The binder covered a largely helical face of the bacterial hydrogenase nickel incorporation protein HypA. This surface included the amino terminus, a first helix bearing both charged and nonpolar side chains, and a leucine-containing stretch of a neighbouring helix, with loops along its edges.

Target sequence: MHDLHEADKILKVVLAKAEENNLKQVDQIEIKLGQIEEHGEIINPDNLAFNIRNLAKGTIAADAEINIVEIGGDIWELVSIEGI

Starting minibinder, 76 residues: NNPPPIGSPEDREYDALVREIAAMYNRVMDGEASLEEMRELLSLFDRAERVVGLSPFLRELREEVRRAIREAEAAQ

The predicted pose of the binder on its target:
């Protein structure tokens, strides 16, 4: 579970933003991912999306499509969420 | 329970606990942890649950740790 902590942090932000925007369902999540280390390994976009999806089960983001674009730096950014 | 605001004392404590869980979980599931370490990991899950709660996925991971503990105790 190399990405569990980062995946949990990202999902918390997604759900907070969804609540702020009164979304009843999150359908799309767009993330910019830099070179972030967890447990001595660089976080892989596919593993991150997998962990976010698992953590999202039982939330309004459970069925969201997760799109990750790699960027420079050692940060991540939530670009957008879309839903109804 | 409603989740606490991001950045609140409860949220910061929860975040620190999940960071510790992530660090320990792989060692435990790879068989590299002592029974005492497994019990420590379980206590981290229980504390995170008390502070904020656990998602269904994190509850599944806690059950895996409980199973590992039961197996280790049975082998003593």
């Amino acid at each position: 579970m190399h990405d569990l902590h980062e995946a949990d942090k990202i999902l918390k932000v997604v759900l907070a933003k969804a609540e702020e925007n009164n979304l009843k369902q999150v359908d799309q999540i767009e993330i910019k991912l830099g070179q972030i280390e967890e447990h001595g390994e660089i976080i892989n976009p596919d593993n991150l999306a997998f962990n976010i999806r698992n953590l999202a089960k039982g939330t309004i983001a459970a069925d969201a499509e997760i799109n990750i674009v790699e960027i420079g730096g050692d940060i991540w950014e939530l670009v957008s969420i879309e839903g109804i | 329970n409603n989740p606490p605001p991001i950045g609140s004392p409860e949220d910061r404590e929860y975040d620190a606990l999940v960071r510790e869980i992530a660090a320990m979980y792989n060692r435990v599931m790879d068989g590299e942890a002592s029974l005492e370490e497994m019990r420590e990991l379980l206590s981290l899950f229980d504390r995170a649950e008390r502070v904020v709660g656990l998602s269904p996925f994190l509850r599944e991971l806690r059950e895996e740790v409980r199973r590992a503990i039961r197996e280790a105790e049975a082998a003593q």

All structures and outcomes described here were computed, and none was measured.

In the starting model, the binder's first helix lay along the target. Binder Asp11 and Asp15 formed salt bridges with target Lys12, binder Tyr14 hydrogen-bonded to target Asp8, and binder Asp15, Val18 and Arg19 gathered around target His5. From the binder's third helix, Phe57, Leu58 and Leu61 together covered target Met1, Leu4 and Leu55. Each design was made from, and compared with, the best one so far, called the parent.

## Design 1: F57H

Next to the parent, the F57H variant was predicted to bind the target far worse. Binder Phe57 had rested against target Met1, Leu4, Asn54 and Leu55, whereas the histidine variant could not be placed reliably. A smaller, more polar ring probably suited this mostly nonpolar patch poorly.

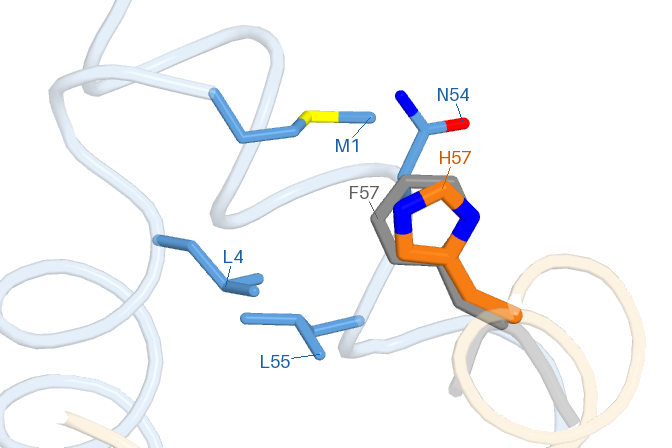
F57H overlaid on the parent's pose, with the old side chain in gray, the new one in orange, and target Met1, Leu4, Asn54 and Leu55 in blue. In every panel, a dashed line is a polar contact in that particular model; the text follows the consensus of the predictions, so the two can differ.

## Design 2: R19W

The modelled complex with the R19W variant was much less tight than the parent's. Arg19, in the binder's first helix, had lain against target His5. With tryptophan there, no dependable arrangement of the two proteins emerged, leaving no new contacts to explain the loss.

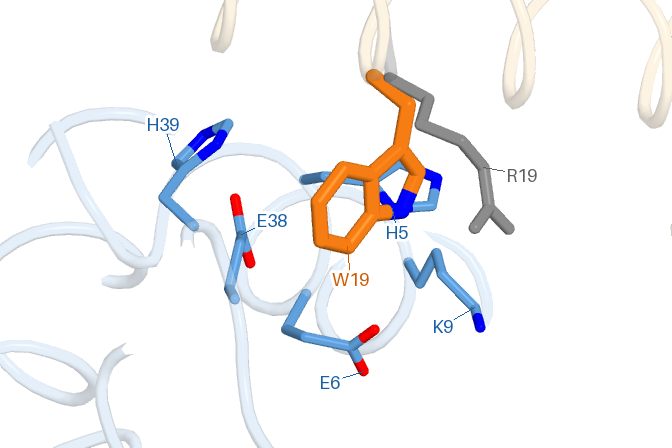
R19W overlaid on the parent's pose, with target His5, Glu6, Lys9, Glu38 and His39.

## Design 3: I6F

I6F was predicted to reduce affinity sharply. Ile6, in the binder's opening loop, had made a nonpolar contact with target Val13, and the variant's position on the target was uncertain. Phenylalanine is also hydrophobic, so its size or shape may have been the difficulty.

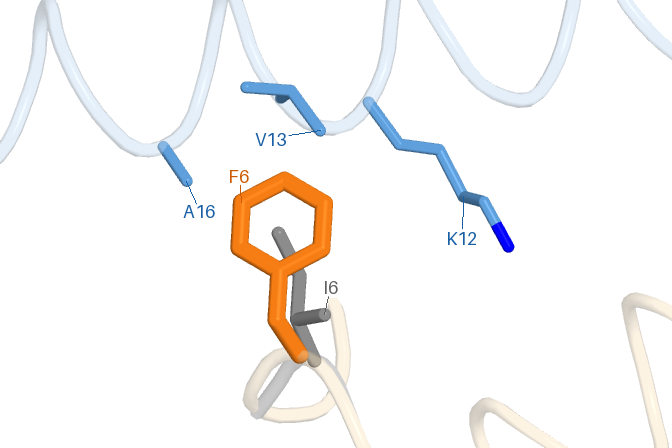
I6F overlaid on the parent's pose, with target Lys12, Val13 and Ala16.

## Design 4: A23G

The A23G variant was predicted to bind better than the parent. Ala23, in the binder's first helix, had only grazed the target loop residue His39. Gly23 made a backbone hydrogen bond to it, as did binder Arg19, and binder Asp15 gained contact with target Lys9. Glycine usually costs a helix some stability, but removing the methyl group may have let the loop approach more closely. A23G was carried forward.

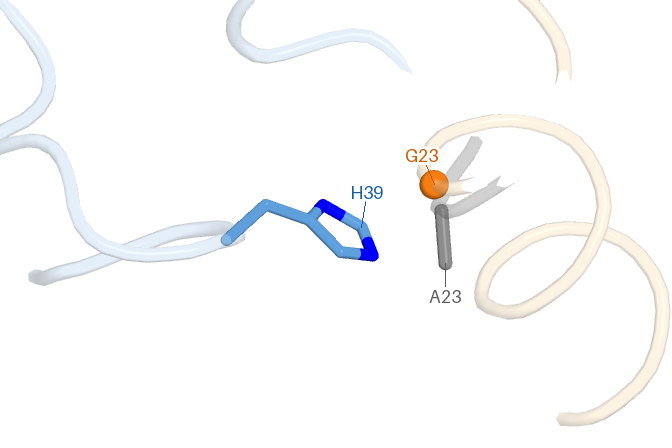
A23G beside target His39.

## Design 5: R19Q

The complex with the R19Q variant was computed to be far weaker than that of the new parent. Binder Arg19 had touched target His5 and made a backbone hydrogen bond to target His39, but the variant had no trustworthy placement. Glutamine may have offered too little surface to lie against His5.

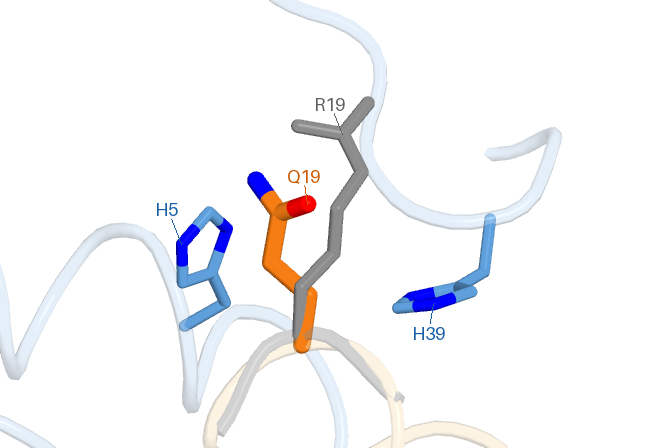
R19Q overlaid on the parent's pose, with target His5 and His39.

## Design 6: D15H

D15H was predicted to lower affinity greatly. Binder Asp15 had hydrogen-bonded to target His5, touched Lys9 and formed a salt bridge with Lys12. The variant could not be positioned with confidence. Histidine is bulkier and lacks the negative charge, which plausibly mattered beside two lysines.

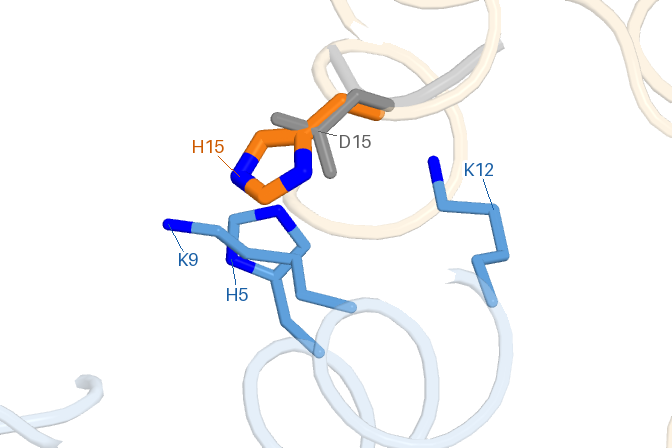
D15H overlaid on the parent's pose, with target His5, Lys9 and Lys12.

## Design 7: R19T

Next to the parent, the R19T variant was expected to bind far worse. Binder Arg19 had engaged target His5 and His39, and no reliable complex was obtained with threonine. Its short, branched side chain has little reach and is a poor helix former, and either property could have contributed.

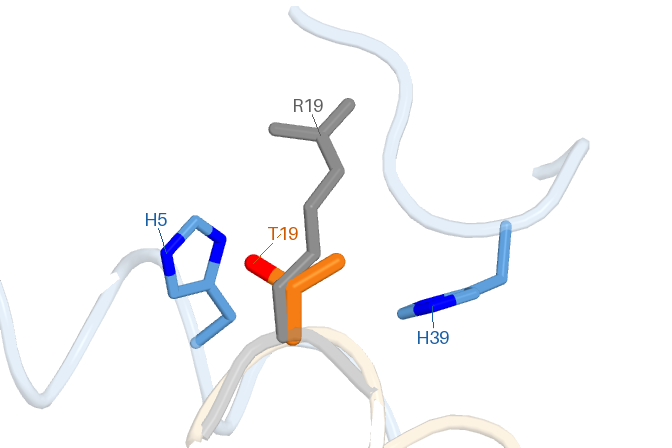
R19T overlaid on the parent's pose, with target His5 and His39.

## Design 8: N26D and V52E

With N26D and V52E together, the modelled complex was less tight than the parent's. Binder Asp26 kept the asparagine's contact with target Met1 and its hydrogen bond to that residue's backbone. In the binder's second helix, Glu52 formed a salt bridge with target Lys12, where valine had made no steady contact. Elsewhere, binder Tyr14 lost its hydrogen bond to target Asp8, and binder Leu58 lost contact with target Leu55. Those losses may have outweighed the new salt bridge, though neither change could be blamed alone.

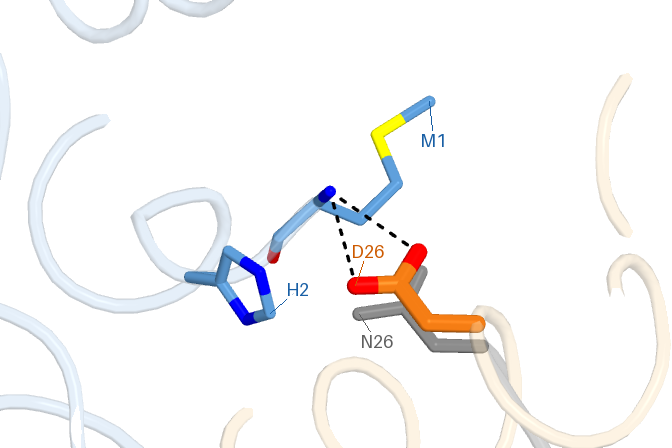
N26D beside target Met1 and His2.

## Design 9: M29E

M29E was predicted to enhance affinity. Met29, late in the binder's first helix, had no lasting contact with the target, while Glu29 hydrogen-bonded to the backbone of target Met1. A carboxylate is a good hydrogen-bond acceptor and may also have suited the positive charge of the amino terminus. M29E joined A23G in the parent.

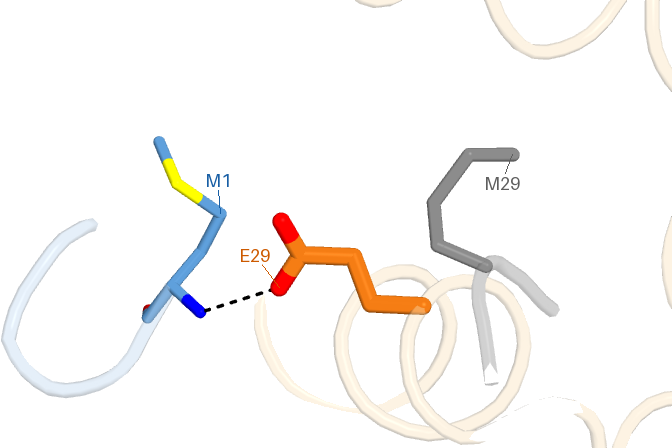
M29E beside target Met1.

## Design 10: S55Y and F57Y

The variant carrying S55Y and F57Y was predicted to bind better than the parent. Ser55, in the loop before the binder's third helix, had scarcely reached target Leu55. Tyr55 spread across target Leu11, Leu15, Leu55 and Thr59. Binder Tyr57 kept the phenylalanine's contacts with target Met1, Asn54 and Leu55 but not Leu4, and binder Asn26 gained a hydrogen bond to the backbone of target His2. Wider coverage of the leucines was a plausible benefit, but the two changes were not tested separately. Both were kept.

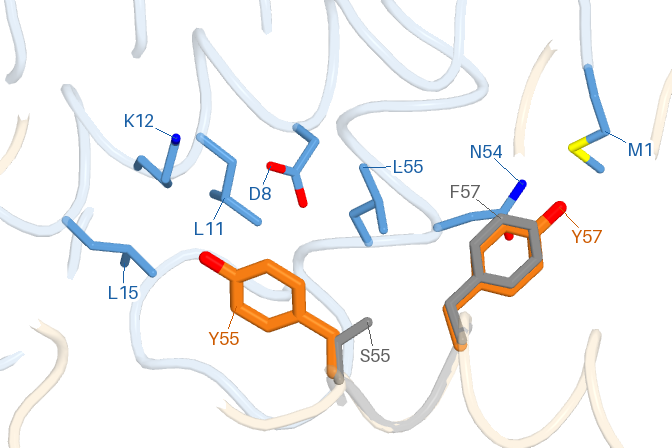
S55Y and F57Y with target Met1, Asp8, Leu11, Lys12, Leu15, Asn54 and Leu55.

## Design 11: Y55M

The computed complex with the Y55M variant was weaker than the parent's. Binder Met55 still touched target Leu11 but gave up the tyrosine's contacts with target Leu15, Leu55 and Thr59. This suggested that a broad ring covered the patch better than a slender, flexible chain.

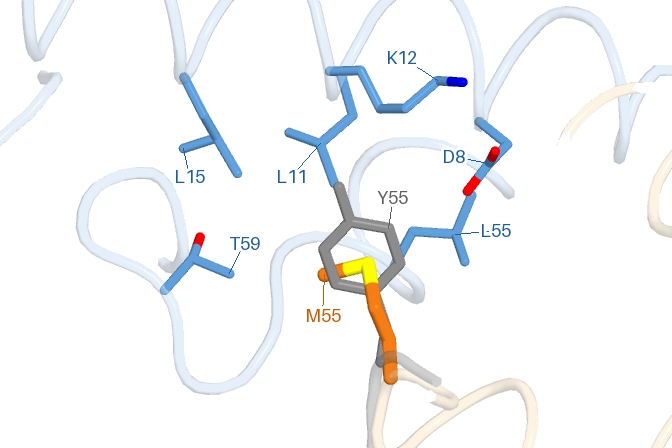
Y55M with target Asp8, Leu11, Lys12, Leu15, Leu55 and Thr59.

## Design 12: D15R

D15R was predicted to reduce affinity severely. Binder Asp15 had bonded to target His5 and paired with Lys12, whereas the arginine variant found no convincing position. A long, positive side chain near the target's lysines was probably unfavorable. As with D15H, the result pointed to a preference for a small acidic residue.

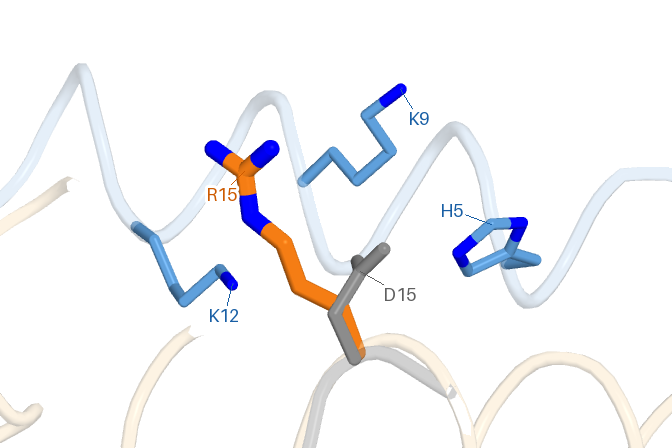
D15R overlaid on the parent's pose, with target His5, Lys9 and Lys12.

## Design 13: Y14N and V18H

Next to the parent, the variant with Y14N and V18H was expected to bind much worse. In the binder's first helix, Tyr14 had touched and hydrogen-bonded to target Asp8, while Val18 sat against target His5 and Asp8. The new complex was too uncertain to interpret. Asparagine may have been too short or histidine too bulky, and their effects could not be separated.

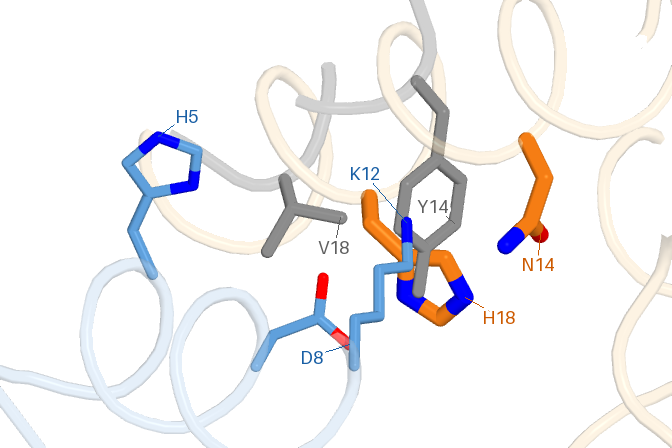
Y14N and V18H with target His5, Asp8 and Lys12.

## Design 14: P56W

The modelled complex with the P56W variant was far less tight than the parent's. Pro56, at the start of the binder's third helix, had only brushed target Lys57. Trp56 made fuller contact with it, but neighbouring binder Tyr55 lost target Leu11, Leu55 and Thr59. The added bulk, or the loss of proline's rigidity, may have shifted the tyrosine.

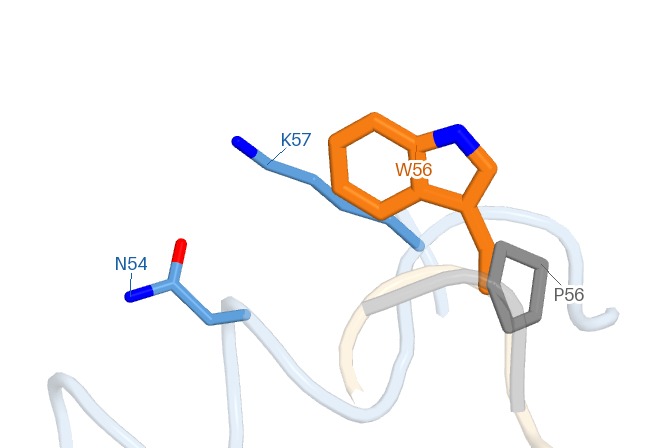
P56W beside target Asn54 and Lys57.

## Design 15: I6V and P56V

Together, I6V and P56V were predicted to cut affinity steeply. Binder Ile6 had rested on target Val13, while the shorter Val6 merely skimmed target Ala16. Binder Val56, like proline, hardly met target Lys57. Farther away, binder Asn26 lost its packing against target Met1 and His2 and its hydrogen bond to His2. The binder may have shifted as a whole, but either change could have been responsible.

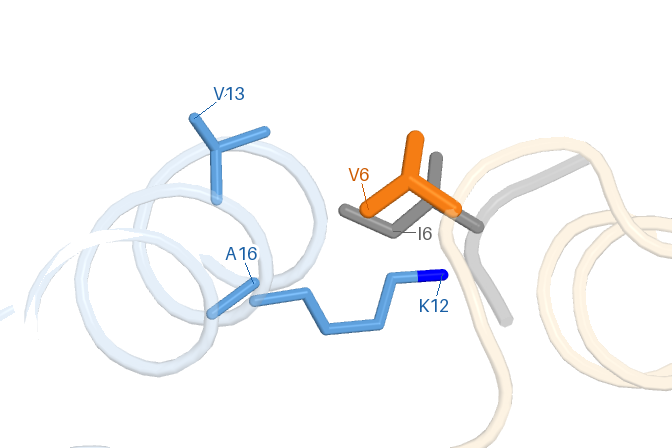
I6V with target Lys12, Val13 and Ala16.

## Design 16: R19W

On this parent, the R19W variant was predicted to bind better. Binder Trp19 kept the arginine's contact with target His5 and its backbone hydrogen bond to His39, and it also lay against target Glu38 and His39. Binder Asn26 lost contact with target His2. The broad indole ring appeared to bridge the target's first helix and the adjacent loop, and R19W was carried forward.

The same change had fared far worse in design 2, before A23G, M29E, S55Y and F57Y. Gly23, one helical turn away, may have made room for the ring, although no design isolated that effect.

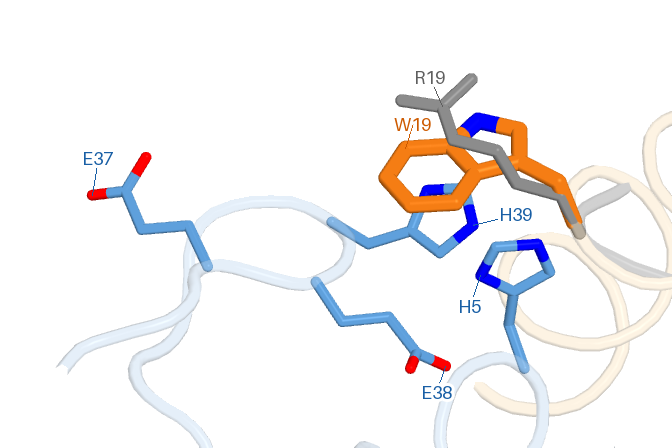
R19W with target His5, Glu37, Glu38 and His39.

## Design 17: W19V

The complex with the W19V variant was computed to be much weaker than the parent's. Binder Val19 kept the contact with target His5 and the backbone bond to His39, but no longer packed against Glu38 or His39. Binder Ile6 and Asp11 also lost packing against target Lys12, as did binder Tyr55 against target Leu15. Like threonine, valine was probably too short to span the site.

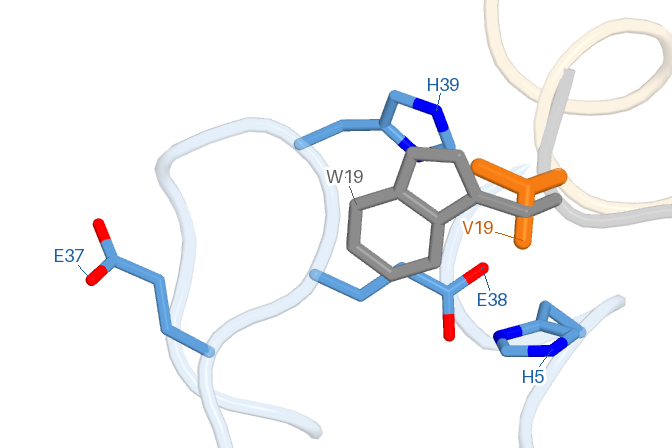
W19V with target His5, Glu37, Glu38 and His39.

## Design 18: N26E

N26E was predicted to leave affinity about the same. Binder Asn26 had touched target Met1 and hydrogen-bonded to its backbone. Glu26 instead lay against target His2, close to the like charge of target Glu41. The new contact may have offset the lost bond and any repulsion. The parent was retained.

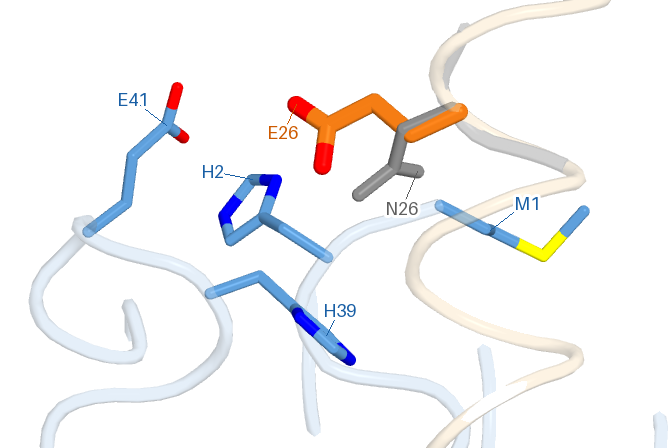
N26E with target Met1, His2, His39 and Glu41.

## The best design and what HypA favored

The best overall was design 16, which carried R19W, A23G, M29E, S55Y and F57Y. It was predicted to bind far better than the start, and its interface was modelled with confidence.

Final sequence: NNPPPIGSPEDREYDALVWEIAGMYNRVEDGEASLEEMRELLSLFDRAERVVGLYPYLRELREEVRRAIREAEAAQ

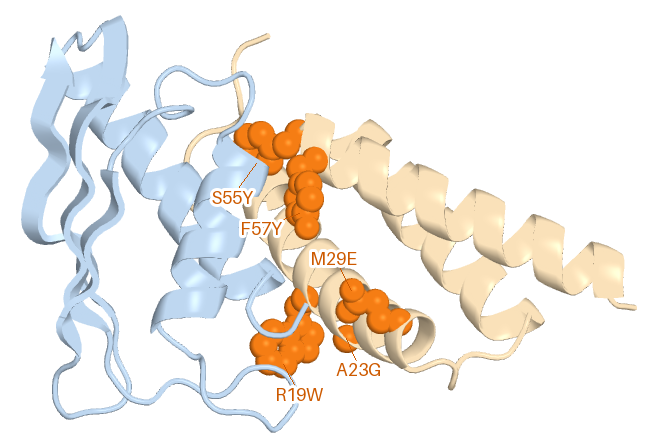
The whole final complex, with the target in pale blue, the binder in pale orange and the side chains that differ from the start as orange spheres.

Along the target's first helix, the predictions favored acidic binder residues facing the lysines. In the final model, binder Asp11 paired with target Lys12, while binder Asp15 bonded to target His5 and touched Lys9, without its earlier salt bridge. Binder Ile6 supplied an aliphatic contact with target Val13, and binder Tyr14 and Val18 covered target Asp8.

At the target's His39 loop, the predictions favored glycine at binder position 23 and, with the other retained changes present, tryptophan at 19. Near target Met1, they favored a hydrogen-bonding glutamate at binder position 29 and accepted asparagine or glutamate at 26. The target's leucines were best covered by aromatic rings at binder positions 55 and 57, alongside binder Leu58.

In the binder, the predictions argued against histidine or arginine at 15, glutamine, threonine or valine at 19, phenylalanine at 6, methionine at 55, tryptophan at 56 and histidine at 57. The pairs N26D with V52E, Y14N with V18H, and I6V with P56V were also disfavored. An added contact did not ensure a predicted gain when established ones were lost, and a change's value could depend on the parent that received it.